# Mutating a minibinder against an Ada metal-binding domain

The target is a bacterial Ada DNA repair metal-binding domain-containing protein.

Target sequence: MELLRSDGARWNAMVNKRLDGLDPFVIAVRTTGIYCRVGCPARTPHRENIVFMDSAGQAREAGFRACKRCRPDAGDLSPWRSARDR

Starting binder: SFEDEIESIYDNFSDEDLDAFGRQNGSLSEAAALIRRLKAQGYSKDNVAEAISYMLAQEFDDELEEEEIEEALLRYVRRLGAGLRAVKAARR

Co-folded model of the target and the binder:
Amino acid sequence: MELLRSDGARWNAMVNKRLDGLDPFVIAVRTTGIYCRVGCPARTPHRENIVFMDSAGQAREAGFRACKRCRPDAGDLSPWRSARDR
Amino acid sequence: SFEDEIESIYDNFSDEDLDAFGRQNGSLSEAAALIRRLKAQGYSKDNVAEAISYMLAQEFDDELEEEEIEEALLRYVRRLGAGLRAVKAARR
């Protein structure tokens, strides 16, 4: 099913810290209740603890809060860049 | 390592130890409470270490390098472990 392959593509994009042509998405971590954008400098989470979601709004409705470092709730969902990289 | 310290805490402290520490030690109490909750829910040591690193790192300066974040995490969790040992000893 294409949905399952889409999740695999999102996993690869998360690991590579680039969207690689995918529409932006967020990475919700069920253990912490926090969602992040692609490129967040945090360690790669265990696969079973991750829920990929299409938007910050979807993550908020599901009860997750925004990561204070990568700020997936601010601006567009482009991959995170450190202040130095701007 | 940060992971080794979390694993030691996971293995060596009861829910009661973690609860007692959380009530007495402000800012470190959130880490102890998360460890207790995830441990009670059956999460493995690796998952607990992952969750604690995520929770703590979101509060750090976004200018910090990855190595500086790791050093801060290690210092934090060592203080937590020391505090838990002290609370456990005082309860005897």

All structures here are predicted, and every verdict on binding comes from scoring their interfaces, not from measurement.

## Step 1: D to N at position 46, F to H at position 60

What happens when the binder loses a charge in helix 4 and takes a more polar ring in the following loop?

Prediction: Computed binding is essentially unchanged. Before and after, position 46 only grazes target H46, and position 60 target R69. The starting design stays.

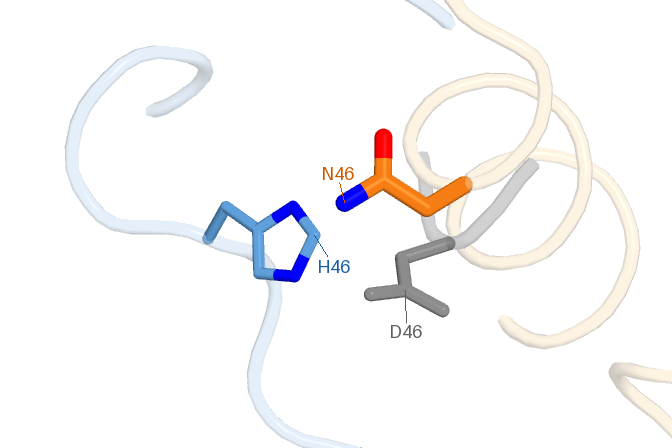
D to N at position 46 beside target H46, with the old side chain gray, the new one orange and target residues blue. Dashes in these pictures mark polar contacts in a single prediction; the description keeps to bonds found in a majority of the models.

## Step 2: E to N at position 50, Y to I at 54, A to Q at 57, D to E at 62

How does reshaping helix 4 and the loop beyond it affect binding?

Prediction: The design comes out ahead, and all four mutations carry forward. N50 gives up side-chain hydrogen bonds with target H46 and N49 but adds one to the target's T44 backbone. The smaller I54 packs against target T32, R43 and P45. Q57 and E62, replacing marginal contacts, both hydrogen-bond to target R69. No single mutation can take the credit.

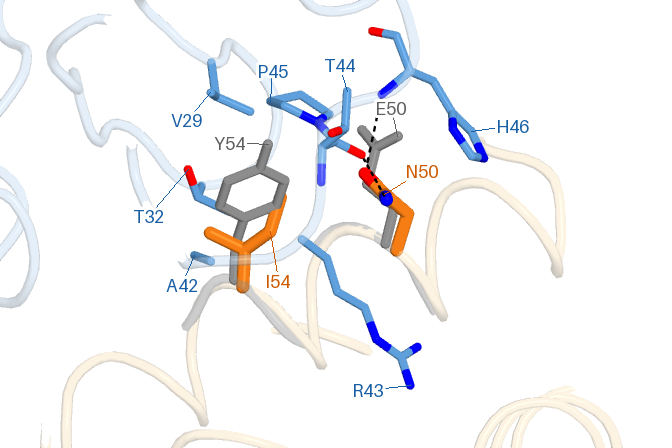
Y to I at position 54 and E to N at 50, with target T32, R43, T44, P45 and H46.

## Step 3: E to W at position 3, Y to K at position 43

What about a large aromatic in helix 1 and a positive charge in the loop before helix 4?

Prediction: Computed binding goes down. K43 trades packing against target T31 for a salt bridge to target E48 and a hydrogen bond to target N49. W3 loses the salt bridge to target R43, and the losses apparently outweigh the gains.

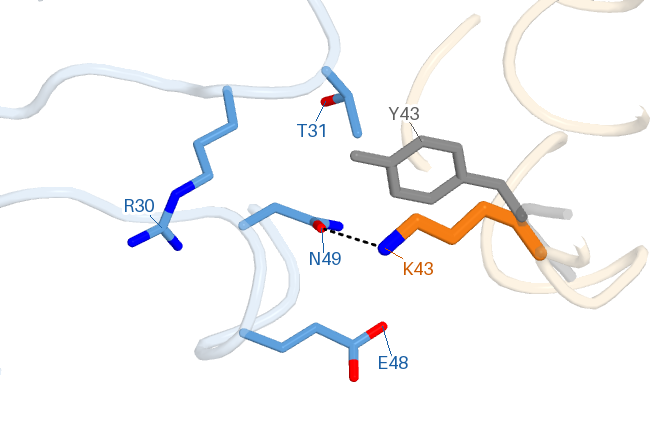
Y to K at position 43, with target T31, E48 and N49.

## Step 4: Q to E at position 58, E to Y at position 59

Suppose a negative charge moves back one place in helix 4, with tyrosine filling its old spot?

Prediction: This pair is far superior by the score and is kept. E58 retains glutamine's packing and adds a salt bridge to target R65, which binder E30 now also engages. Y59 exchanges a salt bridge with target K68 for packing and a hydrogen bond, plausibly suiting both lysine's hydrocarbon stem and its polar tip.

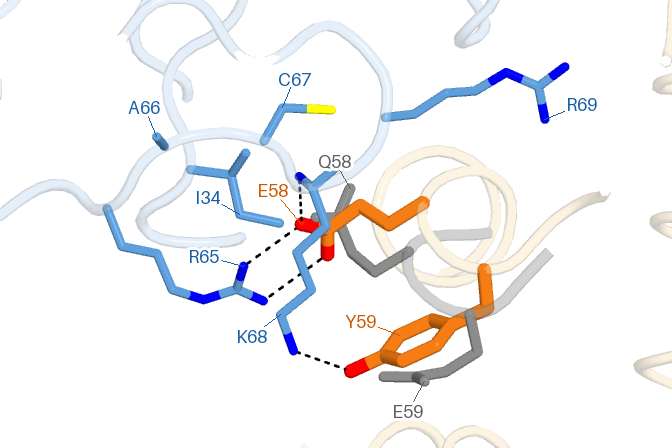
Q to E at position 58 and E to Y at 59, with target I34, R65 and K68.

## Step 5: E to Y at position 30, N to T at position 47

How do a ring in helix 3 and a branched side chain in helix 4 fare?

Prediction: They are predicted to impair binding greatly. Y30 loses the salt bridge to target R65, and T47 loses asparagine's hydrogen bond to target N49. Neither makes a firm replacement contact.

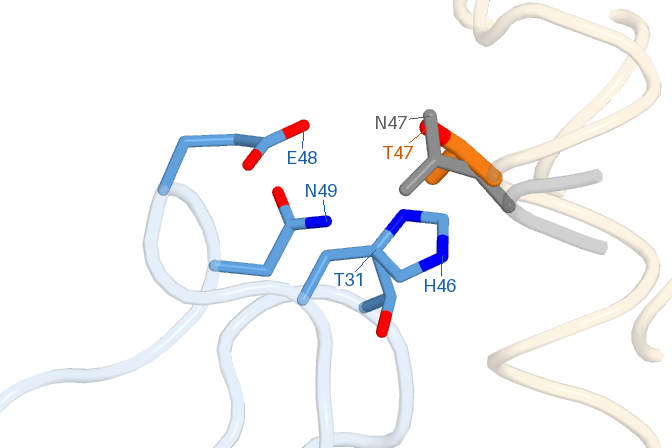
N to T at position 47, with target T31, H46 and N49.

## Step 6: Q to E at position 57, E to Q at position 58

Does it matter which of these helix 4 neighbors carries the charge?

Prediction: The swap comes out behind. E57 gains salt bridges to target R43 and R69, while Q58 loses the one to target R65, and binder M55 leaves target I34. Where the acid sits seems to matter more than how many partners it finds.

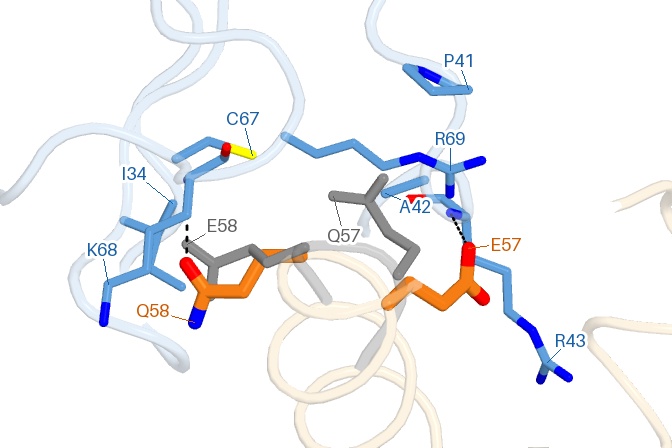
E to Q at position 58 and Q to E at 57, with target I34, R43, K68 and R69.

## Step 7: E to D at positions 3 and 63

What follows from shortening two acids, in helix 1 and the loop after helix 4?

Prediction: Computed binding goes up, and both mutations join the best design so far. D3 keeps the salt bridge to target R43, and binder F2 now packs against that arginine. D63 gains a backbone hydrogen bond to target R84. Shorter side chains may let these regions settle closer.

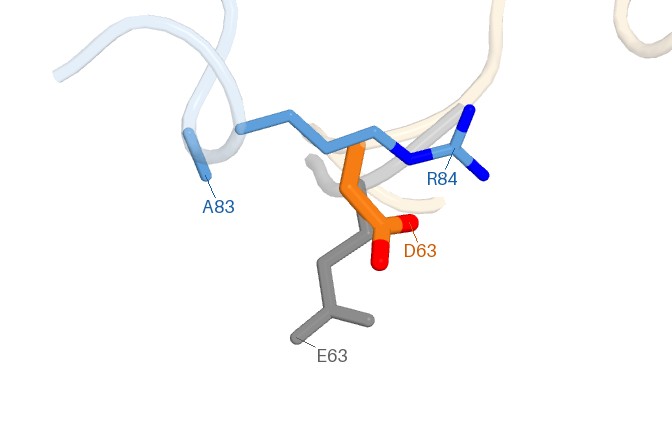
E to D at position 63, with target A83 and R84.

## Step 8: F to Q at position 2, N to A at 47, E to K at 62, E to Q at 70

What comes of changing helices 1, 4 and 5 while reversing a loop charge?

Prediction: The result is far inferior by the score. Target R43 loses both its packing with binder F2 and its salt bridge with binder E70. A47 drops the hydrogen bond to target N49. K62 makes only glancing contact, though nearby target arginines may repel it.

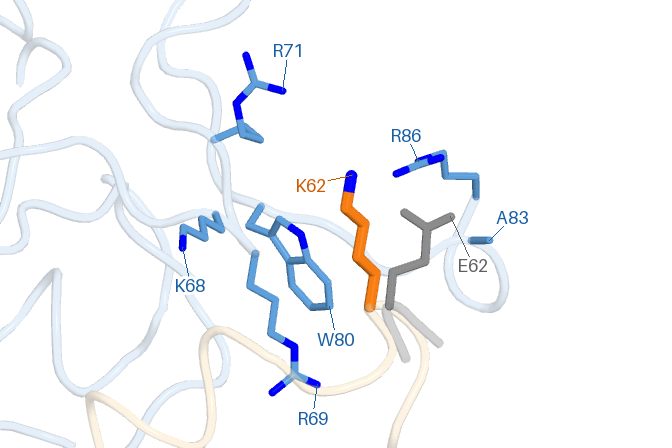
E to K at position 62, with target R69, W80 and R86.

## Step 9: Y to A at position 43, D to A at position 46

What if two side chains around the start of helix 4 shrink to methyl groups?

Prediction: The trimming is predicted to impair binding. A43 no longer reaches target T31, and A46 loses the hydrogen bond and packing with target H46. Either loss could be responsible.

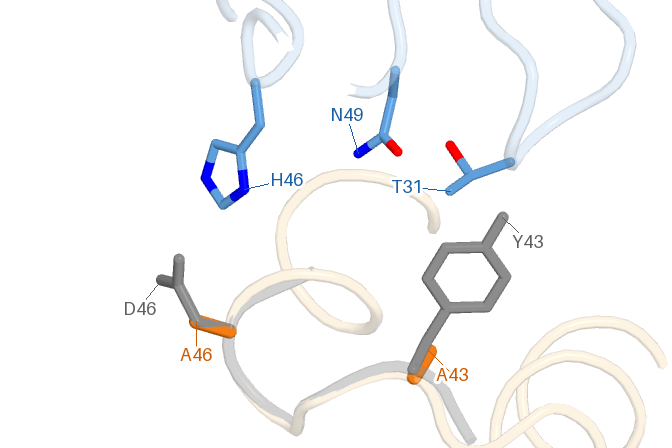
D to A at position 46 and Y to A at 43, with target T31, H46 and N49.

## Step 10: Y to I at position 10, N to E at position 50

How does restoring helix 4's original glutamate go, alongside an isoleucine in helix 1?

Prediction: It comes out behind the best design so far. E50 recovers hydrogen bonds to target H46 and N49 but loses the one to the target's T44 backbone, which may be more valuable. Position 10 has no lasting target contact either way, though it could affect the binder's fold.

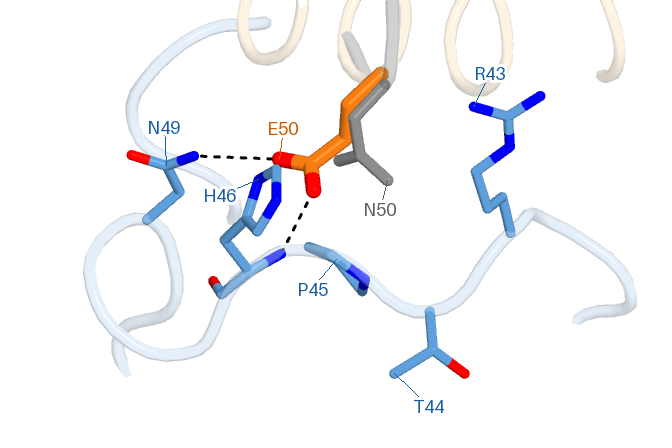
N to E at position 50, with target T44, H46 and N49.

## Step 11: S to A at position 53, I to Y at 54, E to Q at 58, D to E at 63

What happens when helix 4 and its following loop regain three starting residues and add an alanine?

Prediction: Computed binding goes down sharply. Y54 touches more of the target, but Q58 loses the salt bridge to target R65, and E63 the backbone hydrogen bond to target R84. A53 still rests against target R43. The bulky ring may displace its neighbors, since binder Q57 and F60 also release target R69.

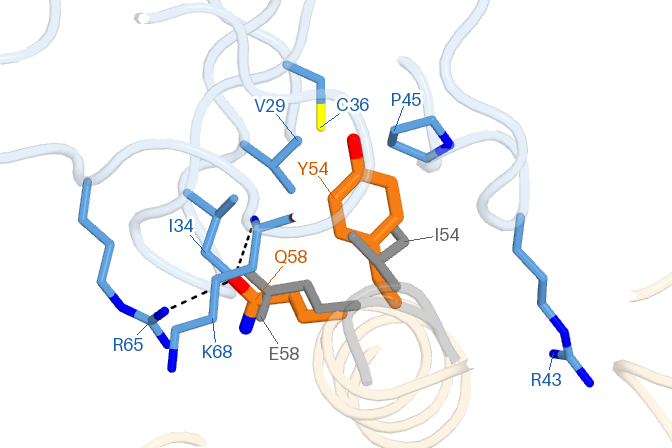
I to Y at position 54 and E to Q at 58, with target V29, I34, C36, P45 and R65.

## Step 12: S to E at position 53, I to L at position 54

How does the middle of helix 4 take another acid and a differently branched neighbor?

Prediction: The design falls far behind. Binder E53 and E66 form salt bridges to target R43, while binder F2 and D3 lose hold of it, suggesting competition for that arginine. L54 shifts from target A42 to R43, and binder N50 loses its bond to target T44.

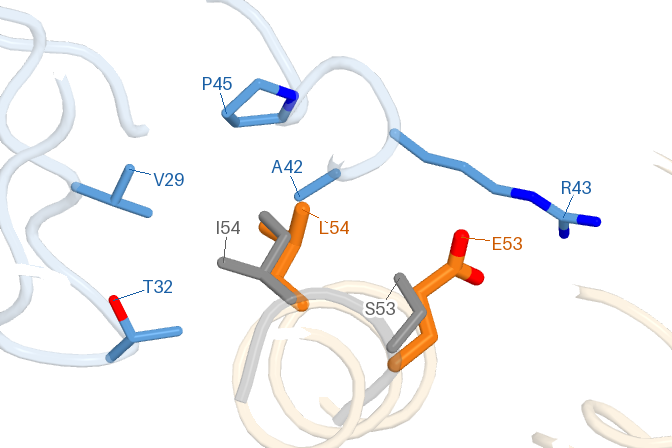
I to L at position 54 and S to E at 53, with target T32, A42, R43 and P45.

## Step 13: D to E at position 3, E to Q at position 58

What if the helix 1 acid lengthens and a helix 4 acid becomes an amide?

Prediction: Together they are predicted to impair binding severely. E3 still pairs with target R43, but binder F2 no longer packs there. Q58 holds target R65 by a hydrogen bond instead of a salt bridge and stops packing against target C67 and K68. An amide seems a poor substitute here, though it never comes alone.

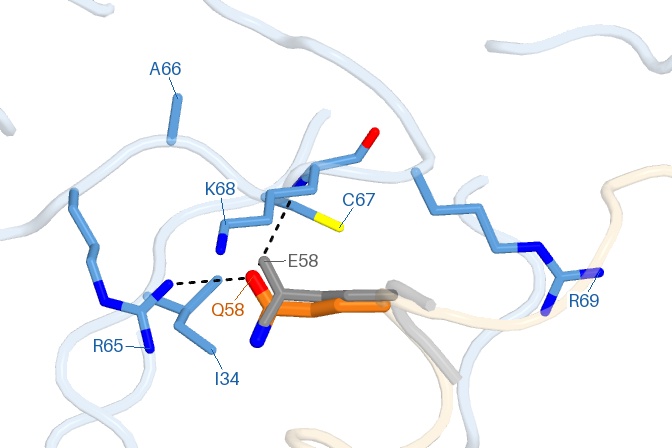
E to Q at position 58, with target I34, R65, C67 and K68.

## Step 14: L to S at position 38, Y to T at 43, E to V at 58, D to Q at 63

What about small polar residues in and after helix 3, with two fewer acids in and after helix 4?

Prediction: This design is far inferior by the score. It cannot be placed reliably on the target, so its contacts are unknown. The replaced residues engage target T31, R65 and R84, among others, so several footholds may disappear together.

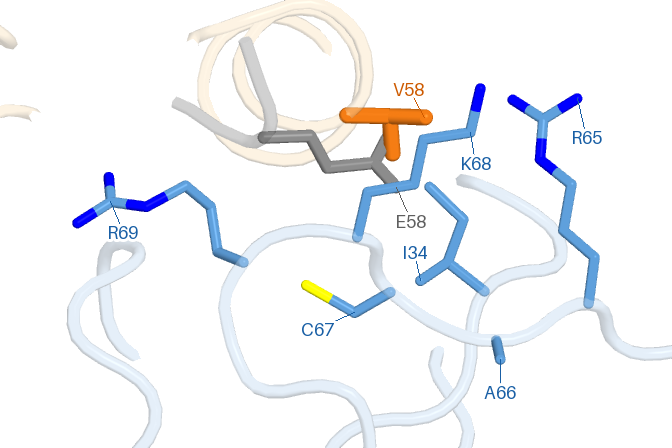
E to V at position 58, with target I34, R65 and K68.

## Step 15: Y to E at position 59, E to Q at position 65

Does moving a negative charge from the loop before helix 5 into helix 4 change anything?

Prediction: Computed binding drops steeply. E59 regains a salt bridge to target K68 but lacks tyrosine's packing. Q65 loses both packing and a salt bridge with target R84, and binder E30 releases target R65. Net charge is unchanged, again suggesting that placement matters.

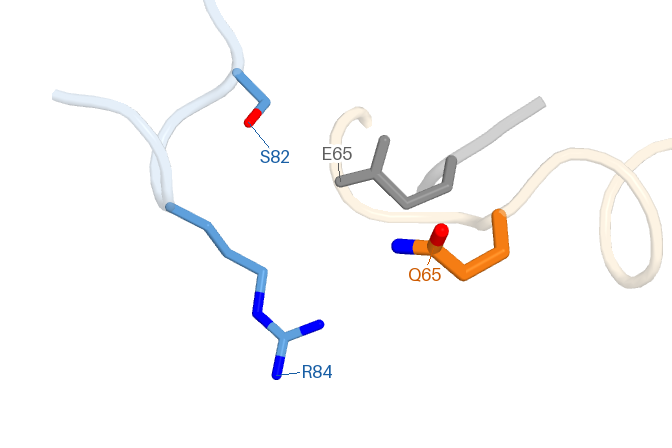
E to Q at position 65, with target S82 and R84.

## Step 16: R to N at position 37, E to H at position 70

What results from replacing a charged residue in each of helices 3 and 5?

Prediction: The pair comes out far behind. Binder R37 only brushes target T31 and T32, and N37 makes no lasting contact. H70 loses the salt bridge to target R43, the likelier cause, though binder F2, I54 and M55 also lose some packing.

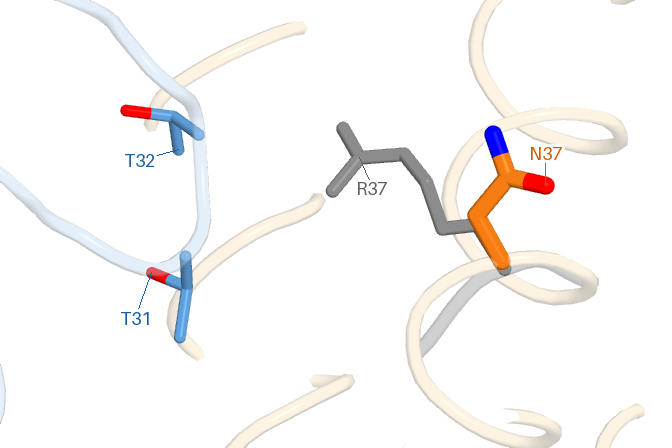
R to N at position 37, with target T31 and T32.

## Step 17: S to A at position 53, F to L at 60, E to D at 62, E to S at 65

How do four smaller side chains in helix 4 and the next loop compare?

Prediction: The designs are about level by the score, so the mutations are not kept. A53 preserves packing with target R43, L60 keeps the backbone hydrogen bond to target R69, and D62 remains peripheral. S65 loses the salt bridge to target R84, and the contacts do not explain why that costs so little. It hints that position 59 matters more in step 15.

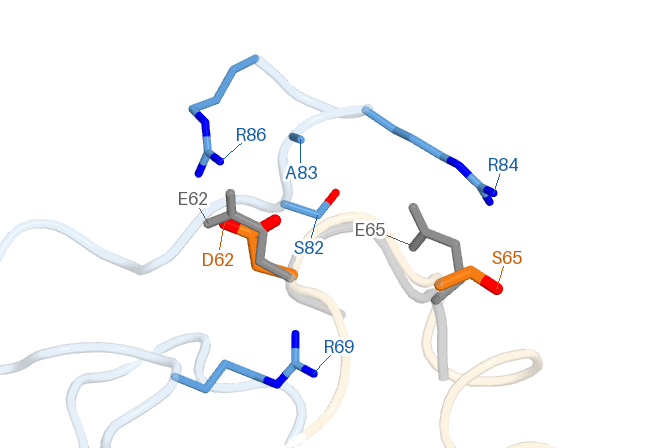
E to D at position 62 and E to S at 65, with target R69, R84 and R86.

## Step 18: Y to F at position 43, S to D at position 53

What if the loop tyrosine loses its hydroxyl while helix 4 gains a short acid?

Prediction: Computed binding goes down by a wide margin. F43 still packs against target T31. D53 forms a salt bridge to target R43, and binder F2 and D3 lose contact with it. The echo of step 12 points to the acid, without excluding the missing hydroxyl.

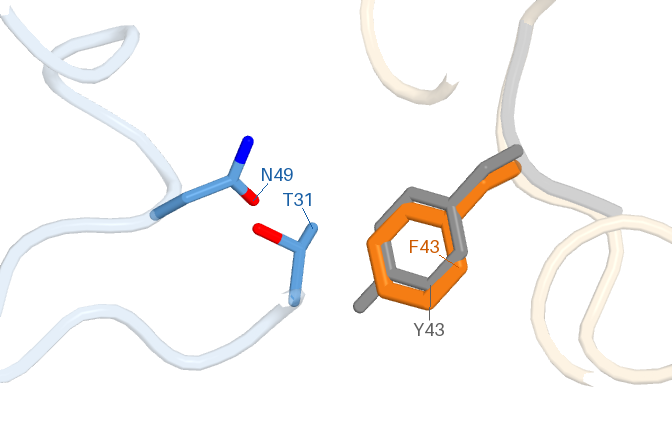
Y to F at position 43, with target T31 and N49.

## The resulting design

The best design overall is that of step 7, carrying the mutations of steps 2, 4 and 7. It is predicted to bind far better than the start, with a confidently modelled interface.

Final binder: SFDDEIESIYDNFSDEDLDAFGRQNGSLSEAAALIRRLKAQGYSKDNVANAISIMLQEYFDEDLEEEEIEEALLRYVRRLGAGLRAVKAARR

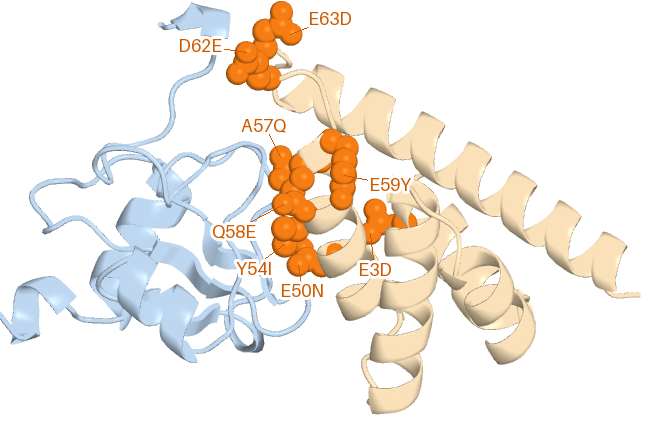
The final complex, with the target pale blue, the binder pale orange and side chains that differ from the start as orange spheres.

## What does this target want from a binder?

The predictions favor well-placed acids facing the target's arginines: binder D3 and E70 for target R43, and binder E30 and E58 for target R65. Because mutations come in groups, each position's role is an inference.

Binder helix 4 carries most of the interface. The favored design has a compact hydrophobic I54 against target T32, A42 and P45, an aromatic Y59 along target K68, and short polar D46, N47 and N50 bonding to target H46, N49 and T44, respectively. Binder L38 and Y43 cover target T31, and a short acid at 63 lies by target R84, while binder positions 60 and 65 appear more tolerant.

The predictions argue against neutralizing those key acids, stripping the contacts at binder positions 43 to 47, or putting tyrosine back at 54. They also favor a small neutral residue at 53, where an acid appears to draw target R43 away from its other partners.